# Mutating an antibody Fv against FAD synthase

Our target is FAD synthase (ribL) from Halorubrum lacusprofundi.

Target sequence: MTRVVAQGTFDLLHPGHVHYLEDAATYGDELHAIVARRTNVTHKPAPILCAEQRRDMVAALTAVDEAHLGHPEDVFVPIQRLDPDVIVLGFDQHHDEADIAAALAERGIDCRVERASGRDPRYEDELLSSGDIVDRILKQRGSDCDGAREGQR

Starting Fv, with heavy (H:) and light (L:) chains each numbered sequentially: VH: EVQLVQSGAEVKKPGESLKISCKGSGYSFTTYYIGWVRQMPGKGLEWMGFIFPNDSDTRYSPSFQGQVTISADKSISTAYLQWSSLKASDTAMYYCAKPWHMGDMYPFDYWGQGTLVTVSS VL: DIVMTQSPDSLAVSLGERATINCKSSQSILYSSHNKNYLAWYQQKPGQPPKLLIYWASTLESGVPDRFSGSGSGTDFTLTISSLQAEDVAVYYCQQYIRLPHTFGQGTKVEIK

A model of the two together, with the target as the first chain:
């Protein structure tokens, strides 16, 4: 049995998230997904959904055996708790595999670091980021505000 | 030296609440699960559950889910086992124990001395 | 839940003779990527907390006398005391730790005949 960890924000779920988690699952028998806390999402806008809701949605995905909340201060805490065999980074995550492996070894975790493949769009007008989904919502629903006009954006 | 020191024996009546403690020292308390094991008089060991003190991730045996509360205060390196309403069938020895490595797939290498809880009318 | 069943429930052995305790799991406890059986043996002497003797089915904990040994794989495991000593009178428990909850066997009481 091989325990795999994947980590991300997983805000508004989209096919890129599903692909990432499905690809991560191919590295072992048991996929654990860690859902980042709002306090640790500093490289992009804060997530729309609360961490518990994001965790519950991720846990419902077929590829995911268990979903966990991240630690509010130290992202390595749930990884230490799980002691995984493999960590799979997202396709476009900025982390260097070697740097992550070194940080894990320093904490006594013997774990291989891999990176998931990317996902190309499969459908016309498909949205592959939470940001794109938010933009689409604002464009289509934001015009319902007083004074808003189509094309004023 | 690694030590797990439990609170003293308790004599209680049915319906009363109780919180017993386990204080860890001599190791990094927050990076190891700490577990609770029940031993009823003349019976075997029963795994009740454990908690990861750093993030309070808590796991229970199905037999104990909803029957007890496991908690920890990492600022004082102490784990707790708590009942809101004791039953006579809660009469047992209760041990805390820690695994020999971080992670949830390791056996217990250090045990507390035990806390005897007696619940009788 | 993985059920751990020990046999016998009790046994009496003459000093210096071999004691054998069996433990069976309801499903395999071999963790294939580590190639380890996630089975522990504990000794509990009267009035004392349990003490870890063996982990990974056959690895002795530090300070444990070499008259203790563990064997087996998958679902069937054995604790052997090659030459029983007076201080070995205790109850012995197996435990699996591959899946939550980390269930114990019911225990085997070892006595001097």
């Amino acid at each position: 049995m091989t325990r795999v960890v994947a980590q991300g924000t997983f805000d508004l779920l989209h096919p890129g998230h599903v692909h990432y988690l499905e690809d991560a699952a191919t590295y072992g028998d048991e996929l654990h997904a860690i859902v980042a806390r709002r306090t640790n999402v500093t490289h992009k806008p804060a997530p729309i959904l609360c961490a518990e809701q994001r965790r519950d949605m991720v846990a419902a995905l077929t590829a995911v055996d268990e979903a966990h909340l991240g630690h509010p201060e130290d992202v390595f805490v749930p990884i230490q708790r799980l002691d995984p065999d493999v960590i799979v980074l997202g396709f476009d995550q900025h982390h260097d595999e070697a740097d992550i492996a070194a940080a894990l070894a320093e904490r006594g975790i013997d774990c291989r670091v891999e990176r998931a493949s990317g996902r190309d769009p499969r459908y016309e007008d498909e949205l592959l980021s939470s940001g794109d989904i938010v933009d689409r919502i604002l464009k289509q629903r934001g015009s319902d505000c007083d004074g808003a006009r189509e094309g004023q954006r | 030296e690694v030590q797990l020191v439990q609170s003293g024996a308790e004599v209680k009546k049915p319906g009363e609440s109780l919180k017993i403690s386990c204080k860890g020292s001599g190791y990094s308390f927050t990076t190891y699960y700490i577990g609770w094991v029940r031993q009823m008089p003349g019976k075997g060991l029963e795994w009740m559950g454990f908690i990861f003190p750093n993030d309070s991730d808590t796991r229970y045996s199905p037999s104990f889910q909803g029957q007890v509360t496991i908690s920890a205060d990492k600022s004082i390196s102490t784990a707790y086992l708590q009942w809101s309403s004791l039953k006579a069938s809660d009469t047992a020895m209760y041990y805390c124990a820690k695994p020999w490595h971080m992670g949830d797939m390791y056996p217990f290498d250090y045990w507390g001395q035990g806390t005897l809880v007696t619940v009788s009318s | 839940d993985i059920v751990m069943t020990q046999s016998p429930d009790s046994l009496a052995v003459s000093l210096g003779e071999r004691a054998t305790i069996n433990c069976k799991s309801s499903q395999s406890i071999l963790y294939s990527s580590h190639n380890k059986n996630y089975l522990a043996w504990y000794q509990q002497k009267p009035g004392q907390p349990p003490k870890l003797l063996i982990y990974w089915a056959s690895t002795l904990e530090s300070g444990v006398p070499d008259r203790f040994s563990g064997s087996g794989s998958g679902t069937d495991f054995t604790l052997t005391i090659s030459s029983l000593q007076a201080e070995d009178v205790a109850v012995y428990y197996c435990q699996q730790y591959i899946r939550l909850p980390h269930t114990f066997g019911q225990g085997t009481k070892v006595e001097i005949k």

Every structure and binding outcome here is a computed prediction, untested by experiment.

## H:D57E

After H:D57E, the binder likely binds far more loosely than the starting design, our current lead. In CDR-H2, H:D57 rests against the target's helical residue R81 and forms a salt bridge with it. Glutamate keeps the charge, yet the variant has no reliable docking arrangement. One extra methylene may be enough to misplace the carboxylate.

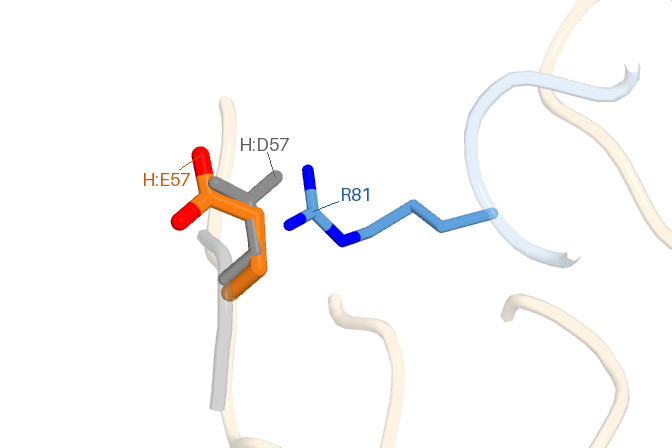
Here is H:D57E beside target R81, with the old side chain gray, the new one orange and target residues blue. Here and below, any dashes link polar atoms that lie close in one sampled model; the text follows the consensus of the predictions, so the two can differ.

## H:M102Q

Were the binder to take on H:M102Q, we would expect a large loss of binding. H:M102, in CDR-H3, lies against target Q80. Glutamine has a similar length but ends in a polar amide, and the binder's placement becomes uncertain. Perhaps this spot needs a nonpolar surface.

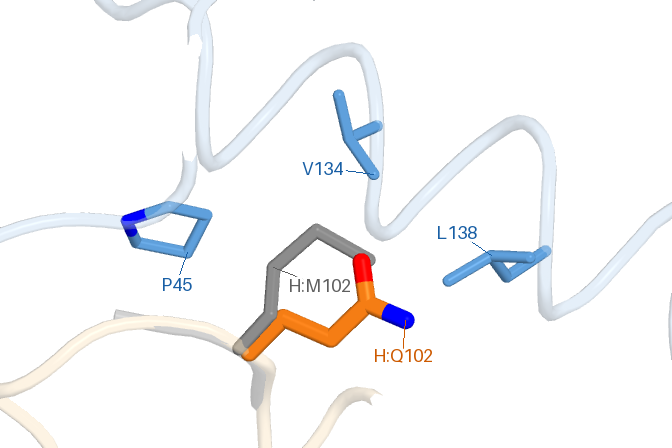
We see H:M102Q with target P45, V134 and L138, the old binder overlaid on the new pose.

## H:M102F

With variant H:M102F, predicted affinity rises relative to the current lead. Where methionine meets only Q80, the ring also reaches target D83, G108 and I109. Elsewhere, H:T31 settles against target Q80 and L:H34 against D85, while L:Y31 gives up a hydrogen bond to the backbone of target M1.

A broad, rigid ring seems well suited to spanning the helix and its neighboring loops. We carry this mutation forward.

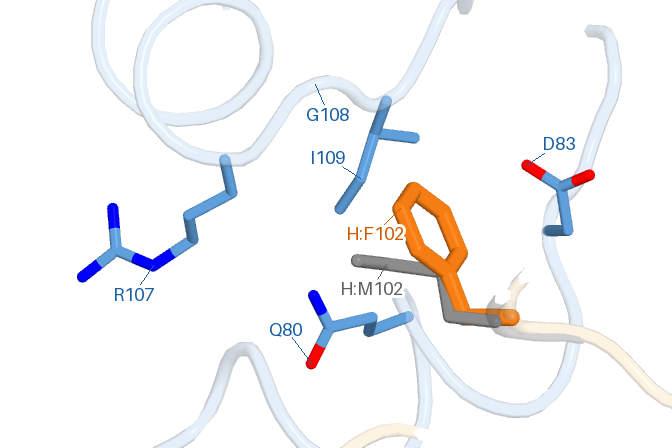
H:M102F appears among target Q80, D83, R107, G108 and I109.

## H:H101Q

Assuming the binder acquires H:H101Q, the complex is predicted to be much less stable. This CDR-H3 histidine only grazes target D83 and G108, yet with glutamine no convincing complex emerges. Such faint contacts do not explain so large a drop.

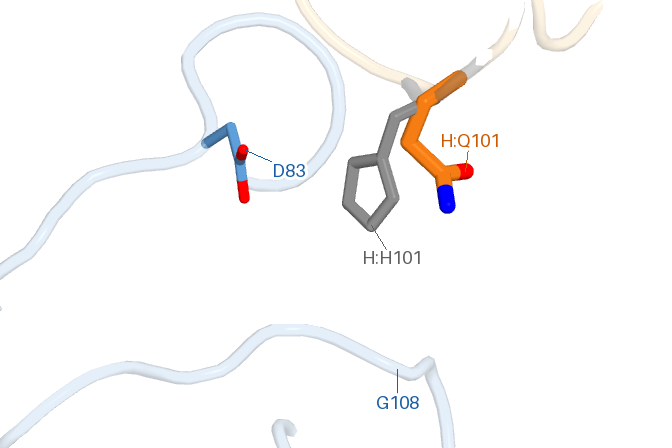
This view shows H:H101Q with target D83 and G108.

## L:S33I

Now it is L:S33I that we evaluate, and it gives a far looser predicted binder than the current lead. In CDR-L1, L:S33 hydrogen-bonds to the backbone of target M1 through both its main chain and its side chain, and leans on T2. With isoleucine, the binding mode is unclear. A branched side chain without a hydroxyl plausibly spoils this close polar fit.

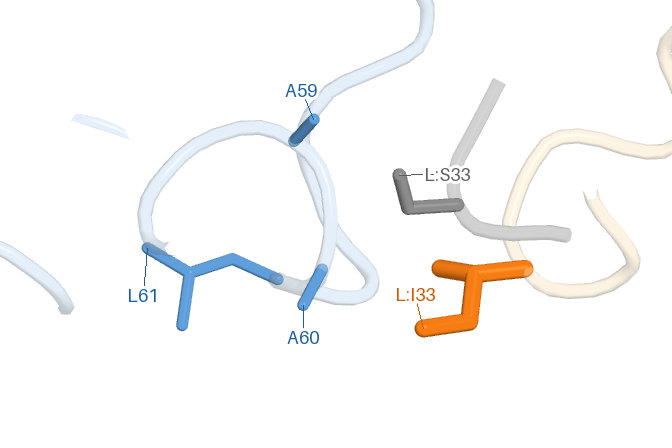
L:S33I is drawn with target A59, A60 and L61, the old binder superimposed on the new pose.

## H:R59K

After H:R59K, binding is likely much weaker. H:R59, in CDR-H2, forms a salt bridge with E66 on a target strand, despite sitting near the positive R81. Lysine keeps the charge but yields no trustworthy pose. We might infer that the bridge depends on arginine's reach and its flat guanidinium group.

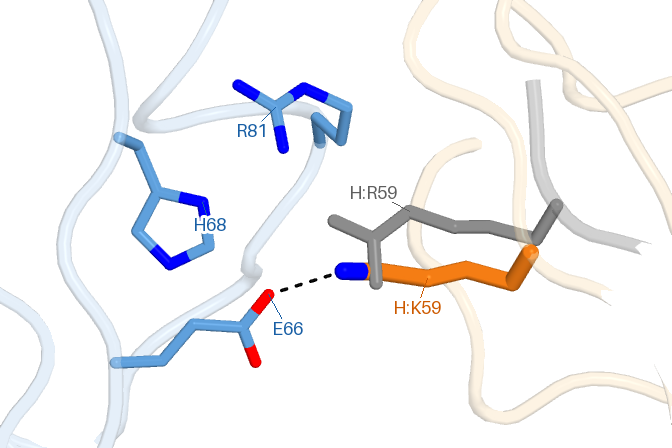
Here we have H:R59K with target E66, H68 and R81.

## H:H101R

Were the binder to take on H:H101R, the modelled result would be an improvement in binding. Histidine's glancing contacts become a salt bridge with target D83 and a hydrogen bond to the backbone of G108. Arginine offers length and a dependable positive charge, a combination that histidine and glutamine both lack, which probably accounts for the gain. This variant becomes the current lead.

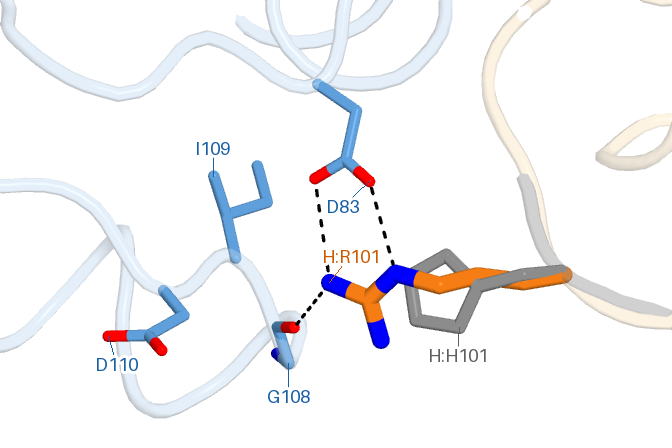
H:H101R is shown with target D83, G108, I109 and D110.

## H:D55F

For variant H:D55F, computed affinity falls far below that of the current lead. H:D55, in CDR-H2, nestles against target V77 and R81 and pairs with the latter's charge. With phenylalanine, the binder cannot be placed with confidence. The lost salt bridge, the added bulk or both could be responsible.

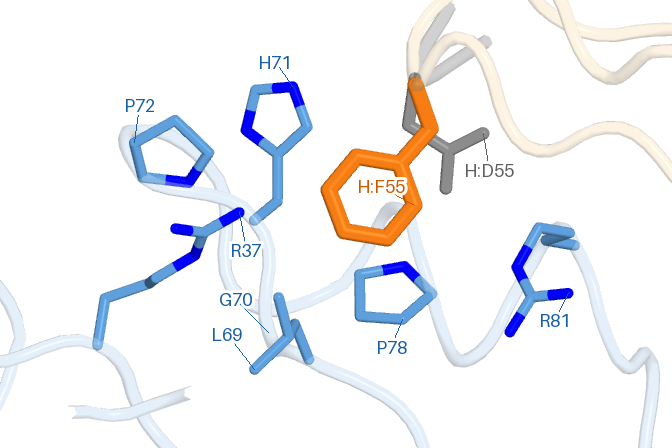
We see H:D55F with target residues including H71, P78 and R81.

## H:N54G

Assuming the binder acquires H:N54G, we expect a complex about as stable as before. In CDR-H2, asparagine touches target V77. Glycine loses that contact but makes a backbone hydrogen bond to target H71. Packing also disappears between H:T31 and target Q80, and between H:Y106 and D83. Gain and losses appear to cancel, so we keep the current lead.

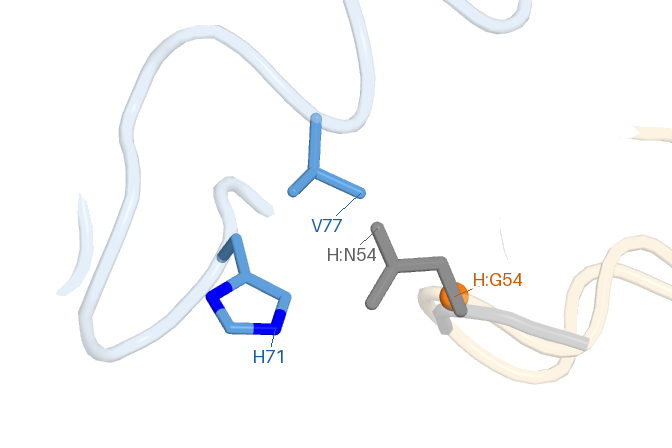
This is H:N54G alongside target H71 and V77.

## L:S32F

Here it is L:S32F under evaluation, and the resulting binder is predicted to hold the target far more loosely than the current lead does. L:S32, in CDR-L1, hydrogen-bonds to the backbone of target M1. Phenylalanine has no hydroxyl to offer and may crowd the target's N-terminus, and the docking becomes unreliable.

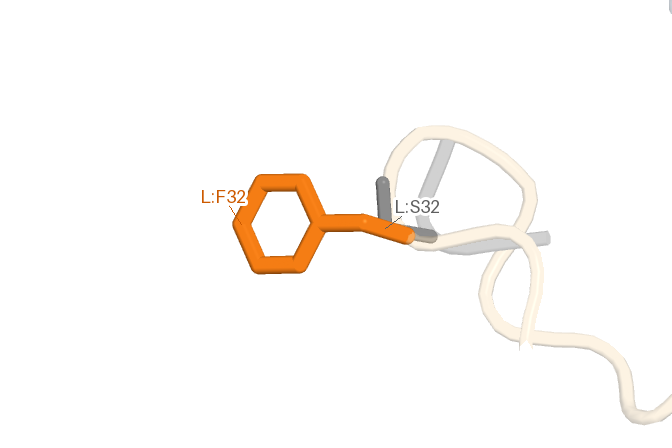
L:S32F appears with the old binder overlaid on the new pose and no target residue near enough to draw.

## L:S32G

After L:S32G, the binder likely binds much more loosely. Again the side chain that bonds to target M1 is gone, and again the pose is uncertain. Bulk cannot be the problem with glycine, so the two variants together suggest that serine's hydroxyl is what matters.

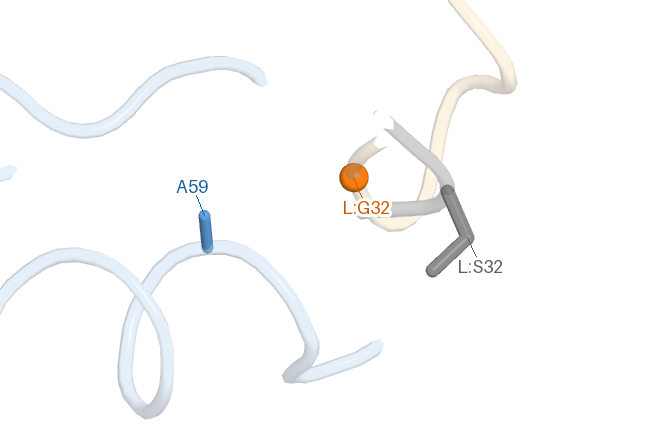
L:S32G is drawn with target A59, the old binder superimposed on the new pose.

## H:N54A

Were the binder to adopt H:N54A, the predicted result would be tighter binding. Alanine touches target V77, as asparagine does, and makes the backbone hydrogen bond to H71, as glycine does. Its methyl group seems small enough to let the backbone approach while still supplying a nonpolar contact. We carry it into the current lead.

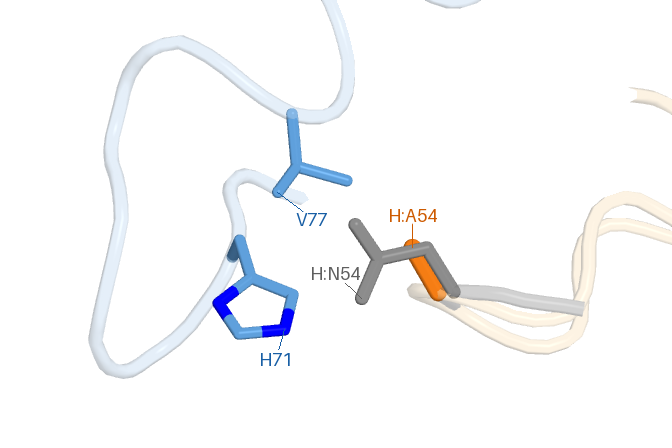
Here is H:N54A with target H71 and V77.

## H:F102L

With variant H:F102L, modelled affinity drops sharply relative to the current lead. Phenylalanine spans target Q80, D83, G108 and I109, whereas leucine leaves the complex poorly defined. Since leucine and methionine both fare worse than phenylalanine, being nonpolar is apparently not enough, and the ring's size and flatness probably count.

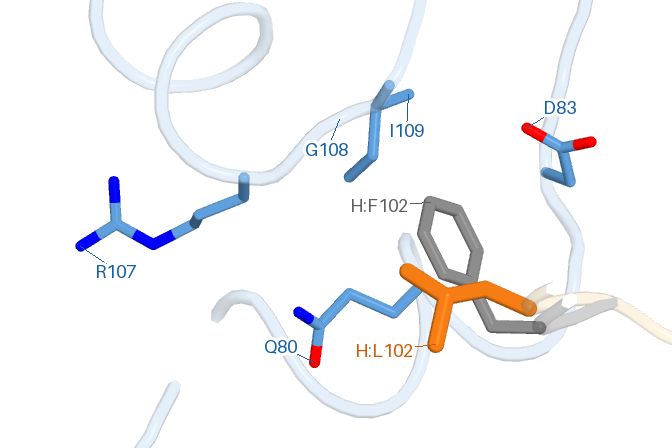
H:F102L is shown among target Q80, D83, R107, G108 and I109.

## H:G103D

Assuming the binder acquires H:G103D, the complex is expected to be far less stable. This CDR-H3 glycine just brushes target Q80, R81 and D83, and aspartate gives no dependable pose. There may be no room for a side chain, or its charge may repel D83, but the contacts cannot settle that.

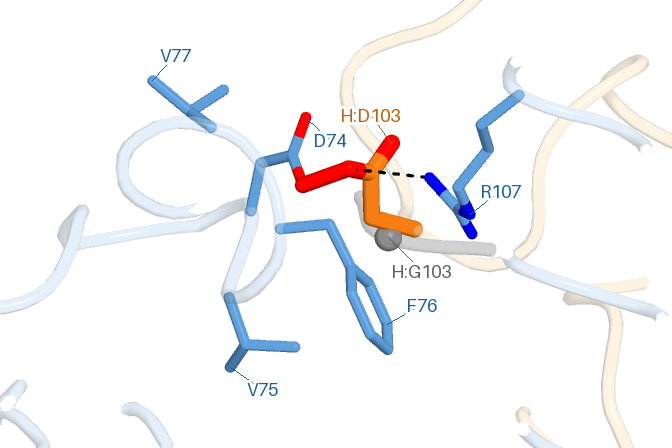
We see H:G103D with target D74, V75, F76, V77 and R107, the old binder overlaid on the new pose.

## H:N54A+H:H101R+H:M102F

Our best design overall combines these three mutations. It is predicted to bind far better than the start, with a confidently modelled interface.

Final sequence: VH: EVQLVQSGAEVKKPGESLKISCKGSGYSFTTYYIGWVRQMPGKGLEWMGFIFPADSDTRYSPSFQGQVTISADKSISTAYLQWSSLKASDTAMYYCAKPWRFGDMYPFDYWGQGTLVTVSS VL: DIVMTQSPDSLAVSLGERATINCKSSQSILYSSHNKNYLAWYQQKPGQPPKLLIYWASTLESGVPDRFSGSGSGTDFTLTISSLQAEDVAVYYCQQYIRLPHTFGQGTKVEIK

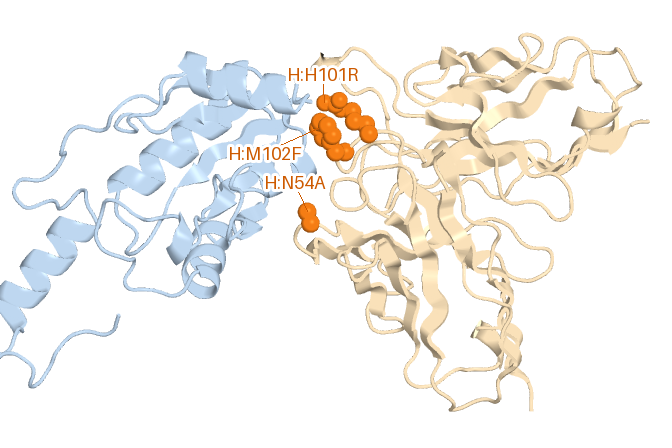
The whole final complex shows the target in pale blue, the binder in pale orange and the mutated side chains as orange spheres.

So what does this target want? In CDR-H2, the predictions favor short acidic side chains at H:D55 and H:D57 around target R81, which H:Y33 and H:F52 also flank. They favor arginine at H:R59 for target E66, and a small methyl group at H:A54 beside V77.

In CDR-H3, they favor a long cation at H:R101 for target D83 and an aromatic ring at H:F102 between Q80 and I109. H:D104 pairs with target R3 and H:Y106 hydrogen-bonds to D83, though neither position is varied here. In CDR-L1, the preference is for small hydroxyl side chains at L:S32 and L:S33 against the backbone of target M1, with L:Y31 and L:H34 bonding to D85.

The predictions argue against replacing those serines, trading H:D55 for a bulky ring, putting glutamine at heavy position 101 or 102, or putting aspartate at H:G103. Even conservative swaps deserve caution: H:D57E, H:R59K and H:F102L all suggest that this surface needs a matching length and shape as well as matching chemistry.